# Fitting a minibinder to the strand edge of a PqqD family protein

An exposed β-strand edge offers backbone hydrogen bonds to almost any partner strand, so a selective binder must also fit the side chains around it. On this target, a PqqD family protein from a Gemmatimonadales bacterium, those side chains mix nonpolar and charged groups across a small sheet and its neighbouring helices.

Target sequence: MSIRYRRNPDIEGSPMLEEMILLNPSSKQFCVLNETSSVLWDRLANPCTVDELADELCKSFEGADLATAKQDVERVLDEFQRLELVAEAP

Starting minibinder, 92 residues: GKLIALINGYEKDENGEYVKVASTLFSAEIEDDEPYAFNFEYINKKGEKLTFLVYLNPPEDFEEEEEYEDVENKGGTSVVLIDTVRYKKKKQ

Predicted starting complex, target first:
């Protein structure tokens, strides 16, 4: 049983320097993503699971084992969902 | 309607003066809102402080200042930093 997540399609995003800046136009909230969160956001351009996101971290970054990466992904997804940047896909 | 957001990024030079180092523009289809401006700071992974100035829904005749201007900051509740997890990139 794997929950898939997808971007809220209304979110606007633009790289700025080494960061990513997102705008939720409905709430007028801006979000600044660090390098790690940006990799997850990029992967979420297509619906994916926690395991797929954790694999992306392990491919992109040093020192991530899969179990730790999965927990870290869940923490970032909680933030993304709280800010309505991401939702569970049907 | 259409929301327009112009965002300028600044660094301080060795004399303490702000220098614009980045600019981007967002637009989205939502209900119009009043023009206002705010700024916020971000400390990057190298420990460098970046200052961003945001203009929301500027009027049609708006001409941005090249120099940084400090504005009343409403932004504590309007900007969220998602910096809860940090990893180091693999070398190429």
């Amino acid at each position: 049983m794997s929950i898939r997540y997808r971007r809220n399609p209304d979110i606007e995003g633009s790289p700025m320097l080494e960061e990513m800046i997102l705008l939720n136009p409905s709430s007028k909230q801006f979000c600044v993503l660090n390098e790690t969160s940006s990799v997850l956001w990029d992967r979420l351009a297509n619906p994916c699971t926690v395991d797929e996101l954790a694999d992306e971290l392990c491919k992109s970054f040093e020192g991530a084992d899969l179990a730790t990466a999965k927990q870290d992904v869940e923490r970032v997804l909680d933030e993304f969902q709280r800010l309505e940047l991401v939702a569970e896909a049907p | 309607g259409k929301l327009i957001a112009l965002i300028n990024g600044y660094e301080k030079d060795e004399n303490g003066e702000y220098v614009k180092v980045a600019s981007t523009l967002f637009s989205a289809e939502i209900e119009d809102d009043e023009p206002y401006a705010f700024n916020f700071e971000y400390i990057n992974k190298k420990g460098e402080k970046l200052t961003f100035l945001v203009y929301l829904n500027p009027p049609e005749d708006f001409e941005e200042e090249e120099e940084y201007e400090d504005v009343e900051n409403k932004g504590g509740t309007s900007v969220v930093l998602i910096d809860t997890v940090r990893y180091k990139k693999k070398k190429q």

All structures and effects on binding here are computed, not measured.

The binder's fifth strand pairs with the target from Phe30 to Asn34. Its sheet covers the target's sheet, and its tail runs along the target's helices. Every mutation is in the binder, and each mutant is compared with the parent sequence, the best design so far. Mutations carry forward only where stated.

## The sheet face and the tail

Ala5Ser/Leu50Pro alters an alanine resting on target Phe30 and a leucine touching target Leu17. The direction of predicted binding is steeply downward, and no reliable complex emerges. Proline lacks an amide hydrogen and may break the fourth strand, while serine brings a hydroxyl to a nonpolar contact. Either could be responsible.

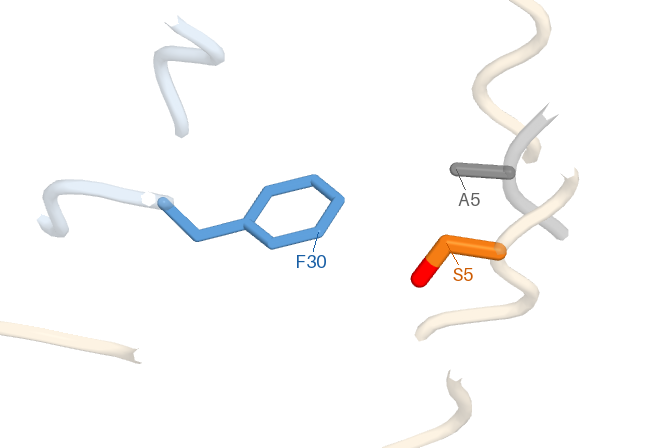
Ala5Ser beside target Phe30, with the old side chain gray, the new one orange and the target blue. Throughout, dashed lines are the polar contacts of just the one model drawn; the discussion ignores those that don't recur across predictions.

Thr24Val/Asp83Asn changes residues that hydrogen-bond to target Ser14 and Asn34, respectively. Against the parent sequence, modelled binding is about equivalent. Val24 lies against target Ser14 and Met16, and Asn83 only grazes target Asn34, suggesting that neither hydrogen bond is essential.

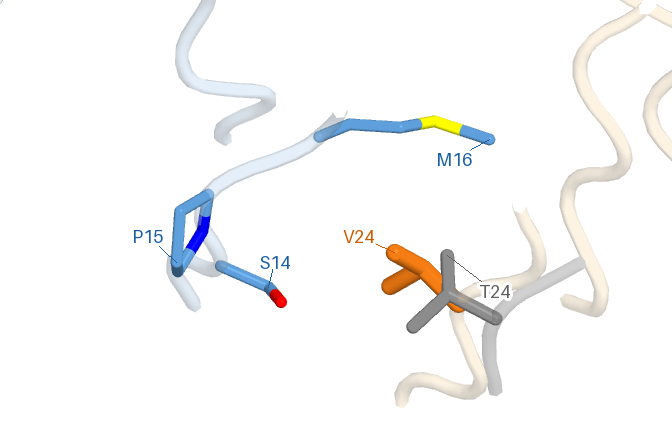
Thr24Val with target Ser14, Pro15 and Met16.

Arg86Ser shortens a tail residue that only brushes target Asn34 and Thr36. Computed affinity for the target is maintained. Serine is equally peripheral, so the arginine probably contributes little in this parent.

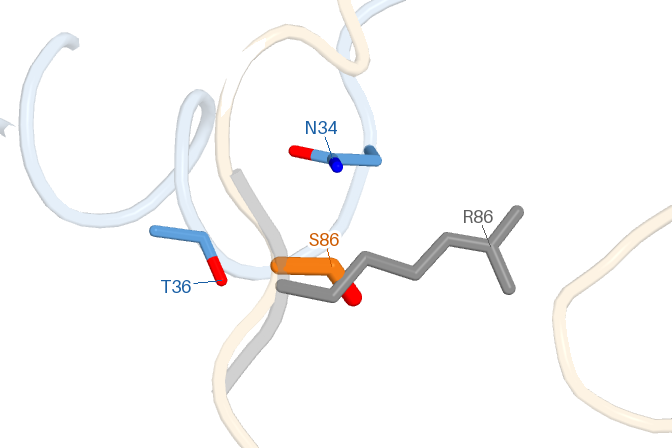
Arg86Ser with target Asn34 and Thr36.

Ile7Trp/Tyr42Asn replaces an isoleucine among target Met16, Ile21 and Phe30, and a tyrosine against target Glu19 and Val32. Predicted binding moves sharply downward, leaving no dependable docking arrangement. The indole may crowd the interface, or asparagine may leave a gap; the pair cannot distinguish these effects.

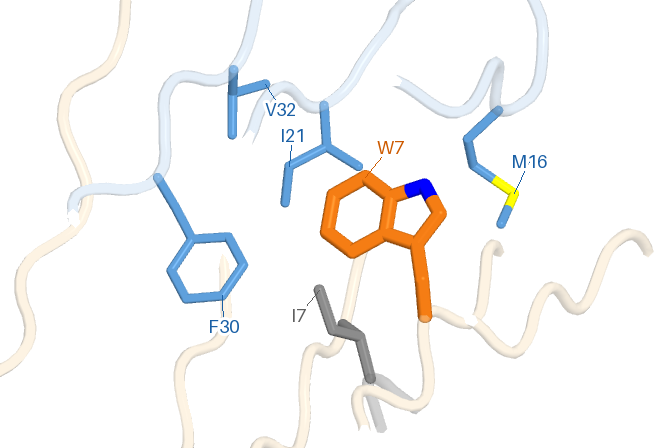
Ile7Trp with target Met16, Ile21, Phe30 and Val32.

Asn44Met/Tyr87Ile changes an asparagine that scarcely reaches target Glu19 and a tyrosine nestled among target Thr36, Leu57, Phe61 and Ala64, hydrogen-bonded to target Asp72. Relative to the parent sequence, expected binding is far weaker, and the binder cannot be placed with confidence. Losing the well-embedded tyrosine is the likelier cause, although it is not tested alone.

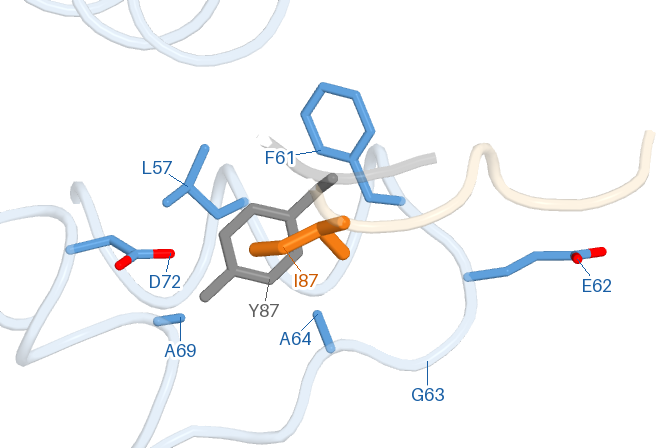
Tyr87Ile among target residues including Leu57, Phe61, Ala64 and Asp72.

## The entry to the paired strand and the charged rim

Thr77Phe alters a loop residue just before the fifth strand that has no lasting target contact. Predicted affinity improves, and this mutant becomes the parent sequence. The ring lies against target Leu23, Lys28 and Phe30, and binder Ser78 gains backbone pairing with target Lys28. Covering nonpolar surface and extending the strand pairing plausibly work together.

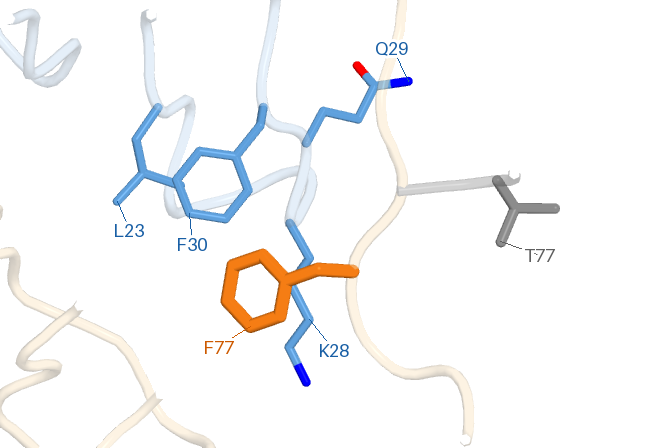
Thr77Phe with target Leu23, Lys28, Gln29 and Phe30, the old binder overlaid on the new pose.

Glu11Asp/Lys45Arg changes a glutamate grazing target Leu17 and a lysine salt-bridged to target Glu35. Modelled binding moves in neither direction. Asp11 makes no stable contact, Arg45 keeps the bridge, and binder Lys89 also pairs with target Glu35. Conserving the charges seems to preserve what matters here.

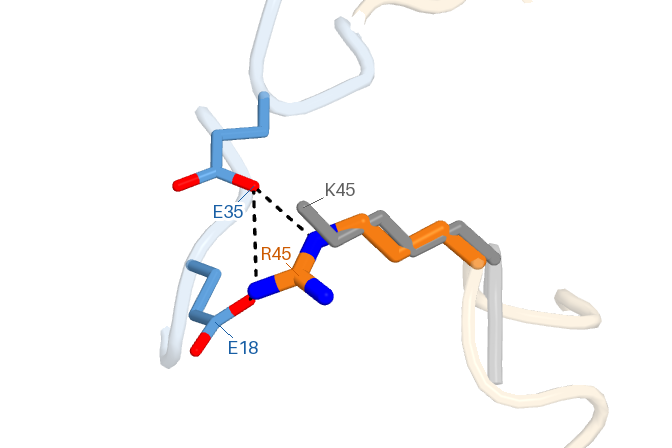
Lys45Arg with target Glu18 and Glu35.

Phe77Val removes the ring that meets target Leu23, Lys28 and Phe30. Compared with the parent sequence, computed binding is weaker. Valine still touches target Lys28 and Phe30 but falls short of Leu23, implying that this position needs reach as well as hydrophobicity.

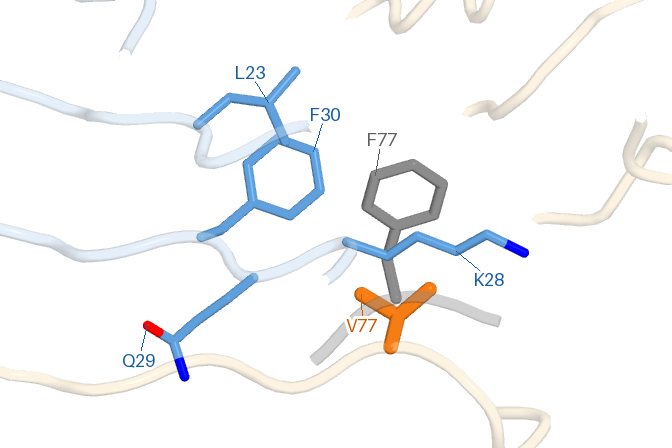
Phe77Val with target Leu23, Lys28, Gln29 and Phe30.

Ser27His/Ser78Trp enlarges one serine at the fringe of target Glu12 and another whose backbone pairs with target Lys28 and Phe30. Expected affinity worsens. His27 stays marginal, while Trp78 keeps the pairing and adds contact with target Gln29. These contacts do not explain the loss.

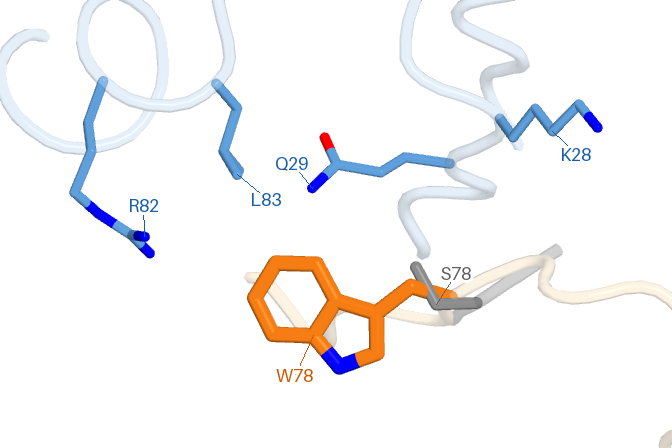
Ser78Trp with target Lys28, Gln29, Arg82 and Leu83.

## The target's Leu17 loop and helical groove

Leu50Tyr/Thr84Leu replaces a leucine on target Leu17 and a threonine on target Arg75. The direction of predicted binding is strongly upward, and both mutations join Thr77Phe in the parent sequence. Tyr50 contacts target Met16, Leu17 and Ile21 and hydrogen-bonds to target Glu19 and the Met16 backbone. Leu84 settles among target Thr36, Leu57, Asp72 and Val76, its backbone bonding to target Asn34 and Ser37. A phenol appears suited to the partly polar loop, and leucine to the groove between helices, but their shares of the gain are unresolved.

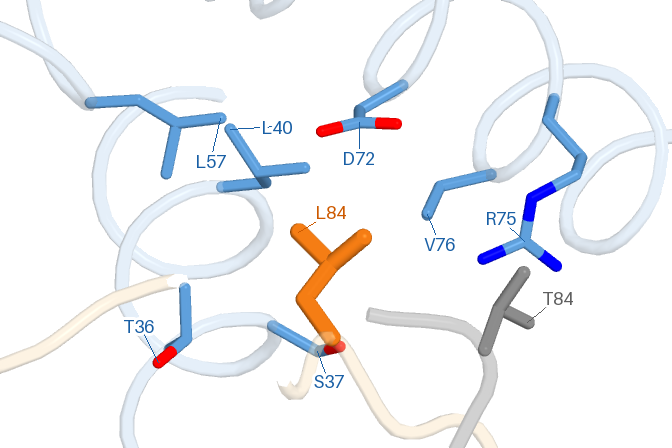
Thr84Leu with target residues including Thr36, Leu57, Asp72 and Val76, the old binder overlaid on the new pose.

Tyr50His exchanges the ring that spans target Met16, Leu17, Glu19 and Ile21. Against the parent sequence, modelled binding is weaker. Histidine keeps a hydrogen bond to target Glu19 and touches Leu17 and Glu18, but loses target Met16 and Ile21. The smaller, more polar ring apparently fills this site less well.

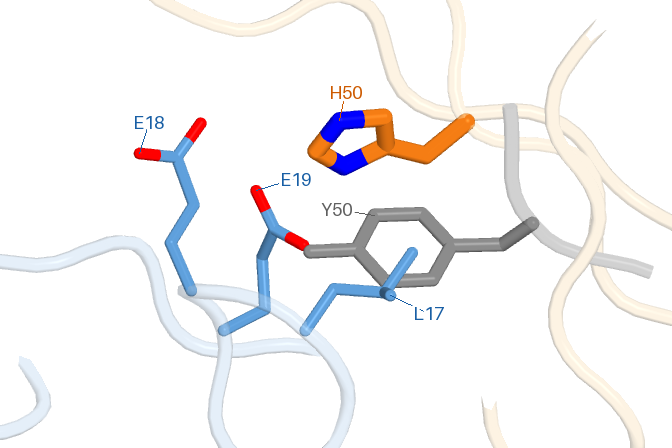
Tyr50His with target Leu17, Glu18 and Glu19, the old binder overlaid on the new pose.

Lys49Gly removes a side chain from a position only just in contact with target Leu17. Computed affinity worsens. The contacts are unchanged and offer no explanation, though flexible glycine may loosen the strand carrying binder Tyr50.

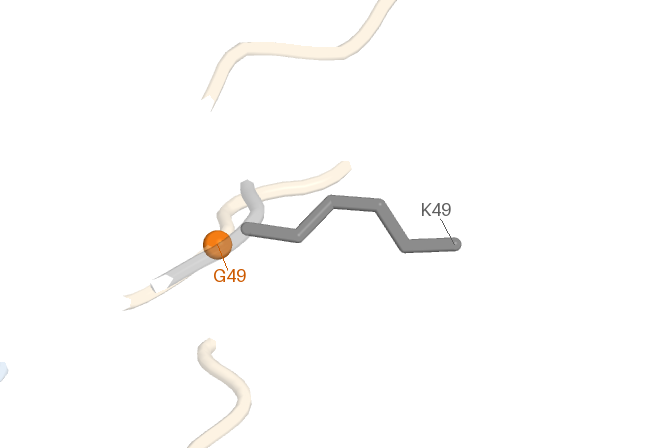
Lys49Gly, with no target residue near enough to draw.

Asp83Val alters the loop residue resting on target Asn34. Predicted binding turns steeply downward. Valine still touches that asparagine, so the local contacts give no clear cause. Since Asn83 is tolerated in an earlier double mutant, charge is probably not the issue; a nonpolar, β-branched residue may instead distort the backbone leading to binder Leu84.

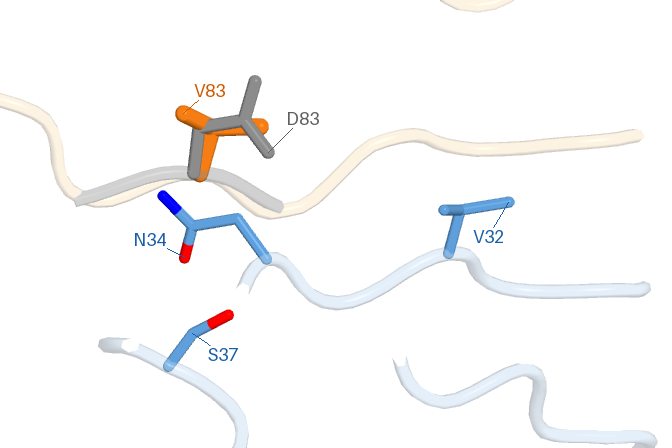
Asp83Val with target Val32, Asn34 and Ser37.

Ser23Asn/Tyr50Lys changes a serine skimming target Met16 and the tyrosine engaging target Met16, Leu17, Glu19 and Ile21. Relative to the parent sequence, expected binding is far weaker. Asn23 remains peripheral, while Lys50 touches only target Leu17 and forms no salt bridge with Glu19. Together with the histidine mutant, this points to loss of the tyrosine, without excluding an effect of Asn23.

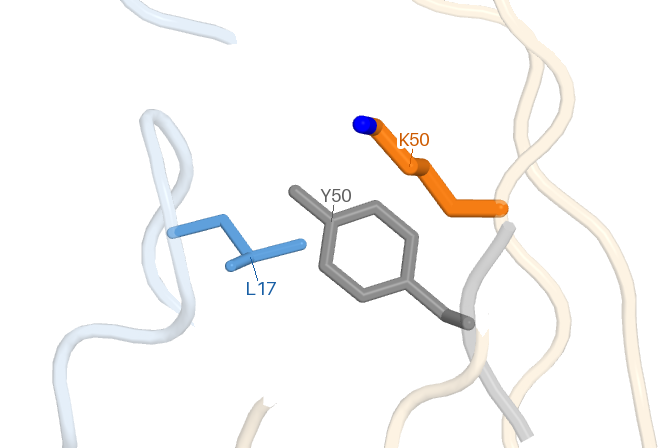
Tyr50Lys with target Leu17, the old binder overlaid on the new pose.

## The paired strand and the adjoining sheet

Ile82Met replaces a side chain lodged against target Leu33, Phe80 and Leu83. Modelled affinity worsens. Methionine keeps these neighbours and the strand pairing and also reaches target Glu79, but backbone hydrogen bonds from binder position 82 to target Ser37 and from binder Leu84 to target Asn34 disappear. The more rigid isoleucine may hold this segment in place better.

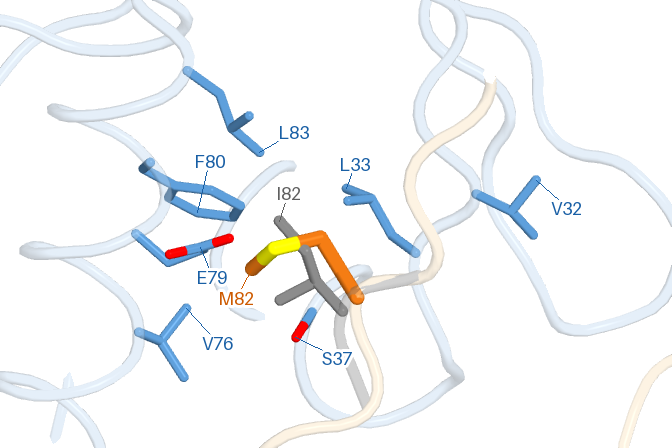
Ile82Met with target residues including Leu33, Ser37, Glu79, Phe80 and Leu83.

Glu48Phe/Phe52Trp enlarges residues lying on target Leu17 and Phe30, respectively. The direction of computed binding is sharply downward. Phe48 still meets target Leu17, and Trp52 spreads over target Ile21, Phe30 and Val32, while binder Phe40 loses target Phe30. The indole may displace its neighbours, although neither mutation is tested separately.

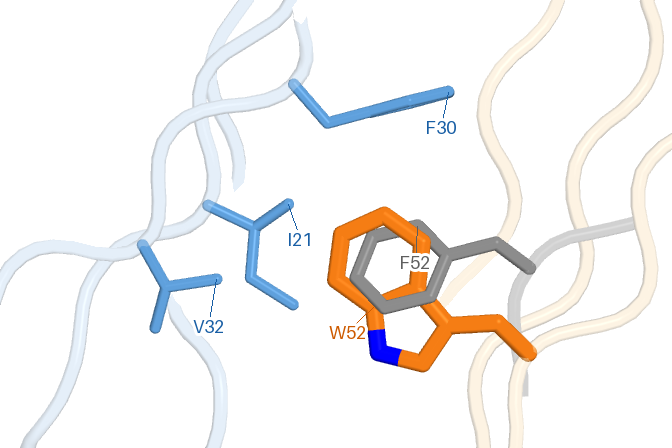
Phe52Trp with target Ile21, Phe30 and Val32.

Ala28Glu replaces a methyl group touching target Pro25. Compared with the parent sequence, predicted binding is far weaker. The glutamate sits against target Glu12, making repulsion between the carboxylates a likely cause.

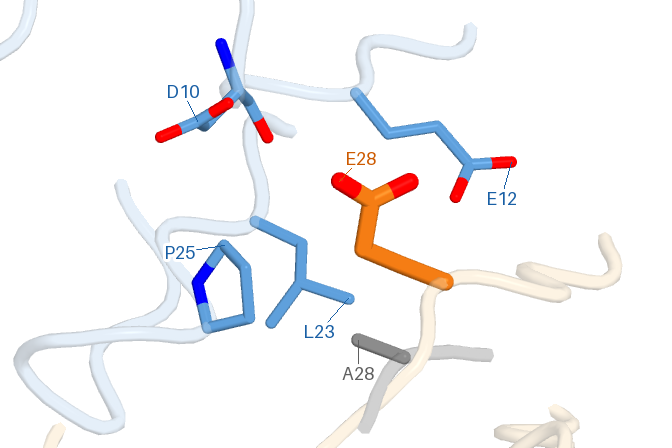
Ala28Glu with target Asp10, Glu12, Leu23 and Pro25.

## The whole interface

The best design is Leu50Tyr/Thr77Phe/Thr84Leu. Its interface is confidently modelled, and it is predicted to bind far better than the starting design.

Final sequence: GKLIALINGYEKDENGEYVKVASTLFSAEIEDDEPYAFNFEYINKKGEKYTFLVYLNPPEDFEEEEEYEDVENKGGFSVVLIDLVRYKKKKQ

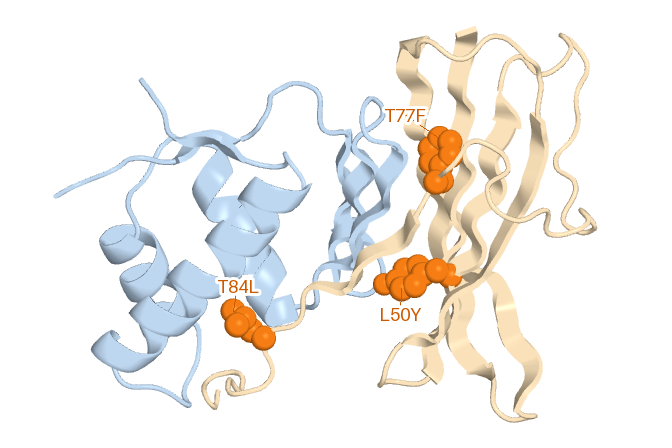
The final complex, with the target pale blue, the binder pale orange and the side chains that differ from the start as orange spheres.

The predictions favor a binder whose residues 78 to 82 pair with the target's strand edge, flanked by well-fitted hydrophobic side chains: phenylalanine at 77, isoleucine at 82 and probably leucine at 84, which is tested only alongside Tyr50. They favor tyrosine where nonpolar surface adjoins a target carboxylate, at binder position 50 and probably at 87. Binder position 83 appears to suit a small polar residue, aspartate or asparagine.

They disfavor an acid at binder position 28, glycine at 49 and valine at 83. On the less certain evidence of double mutants, they also argue against proline in the fourth strand and tryptophan at 7, 52 or 78.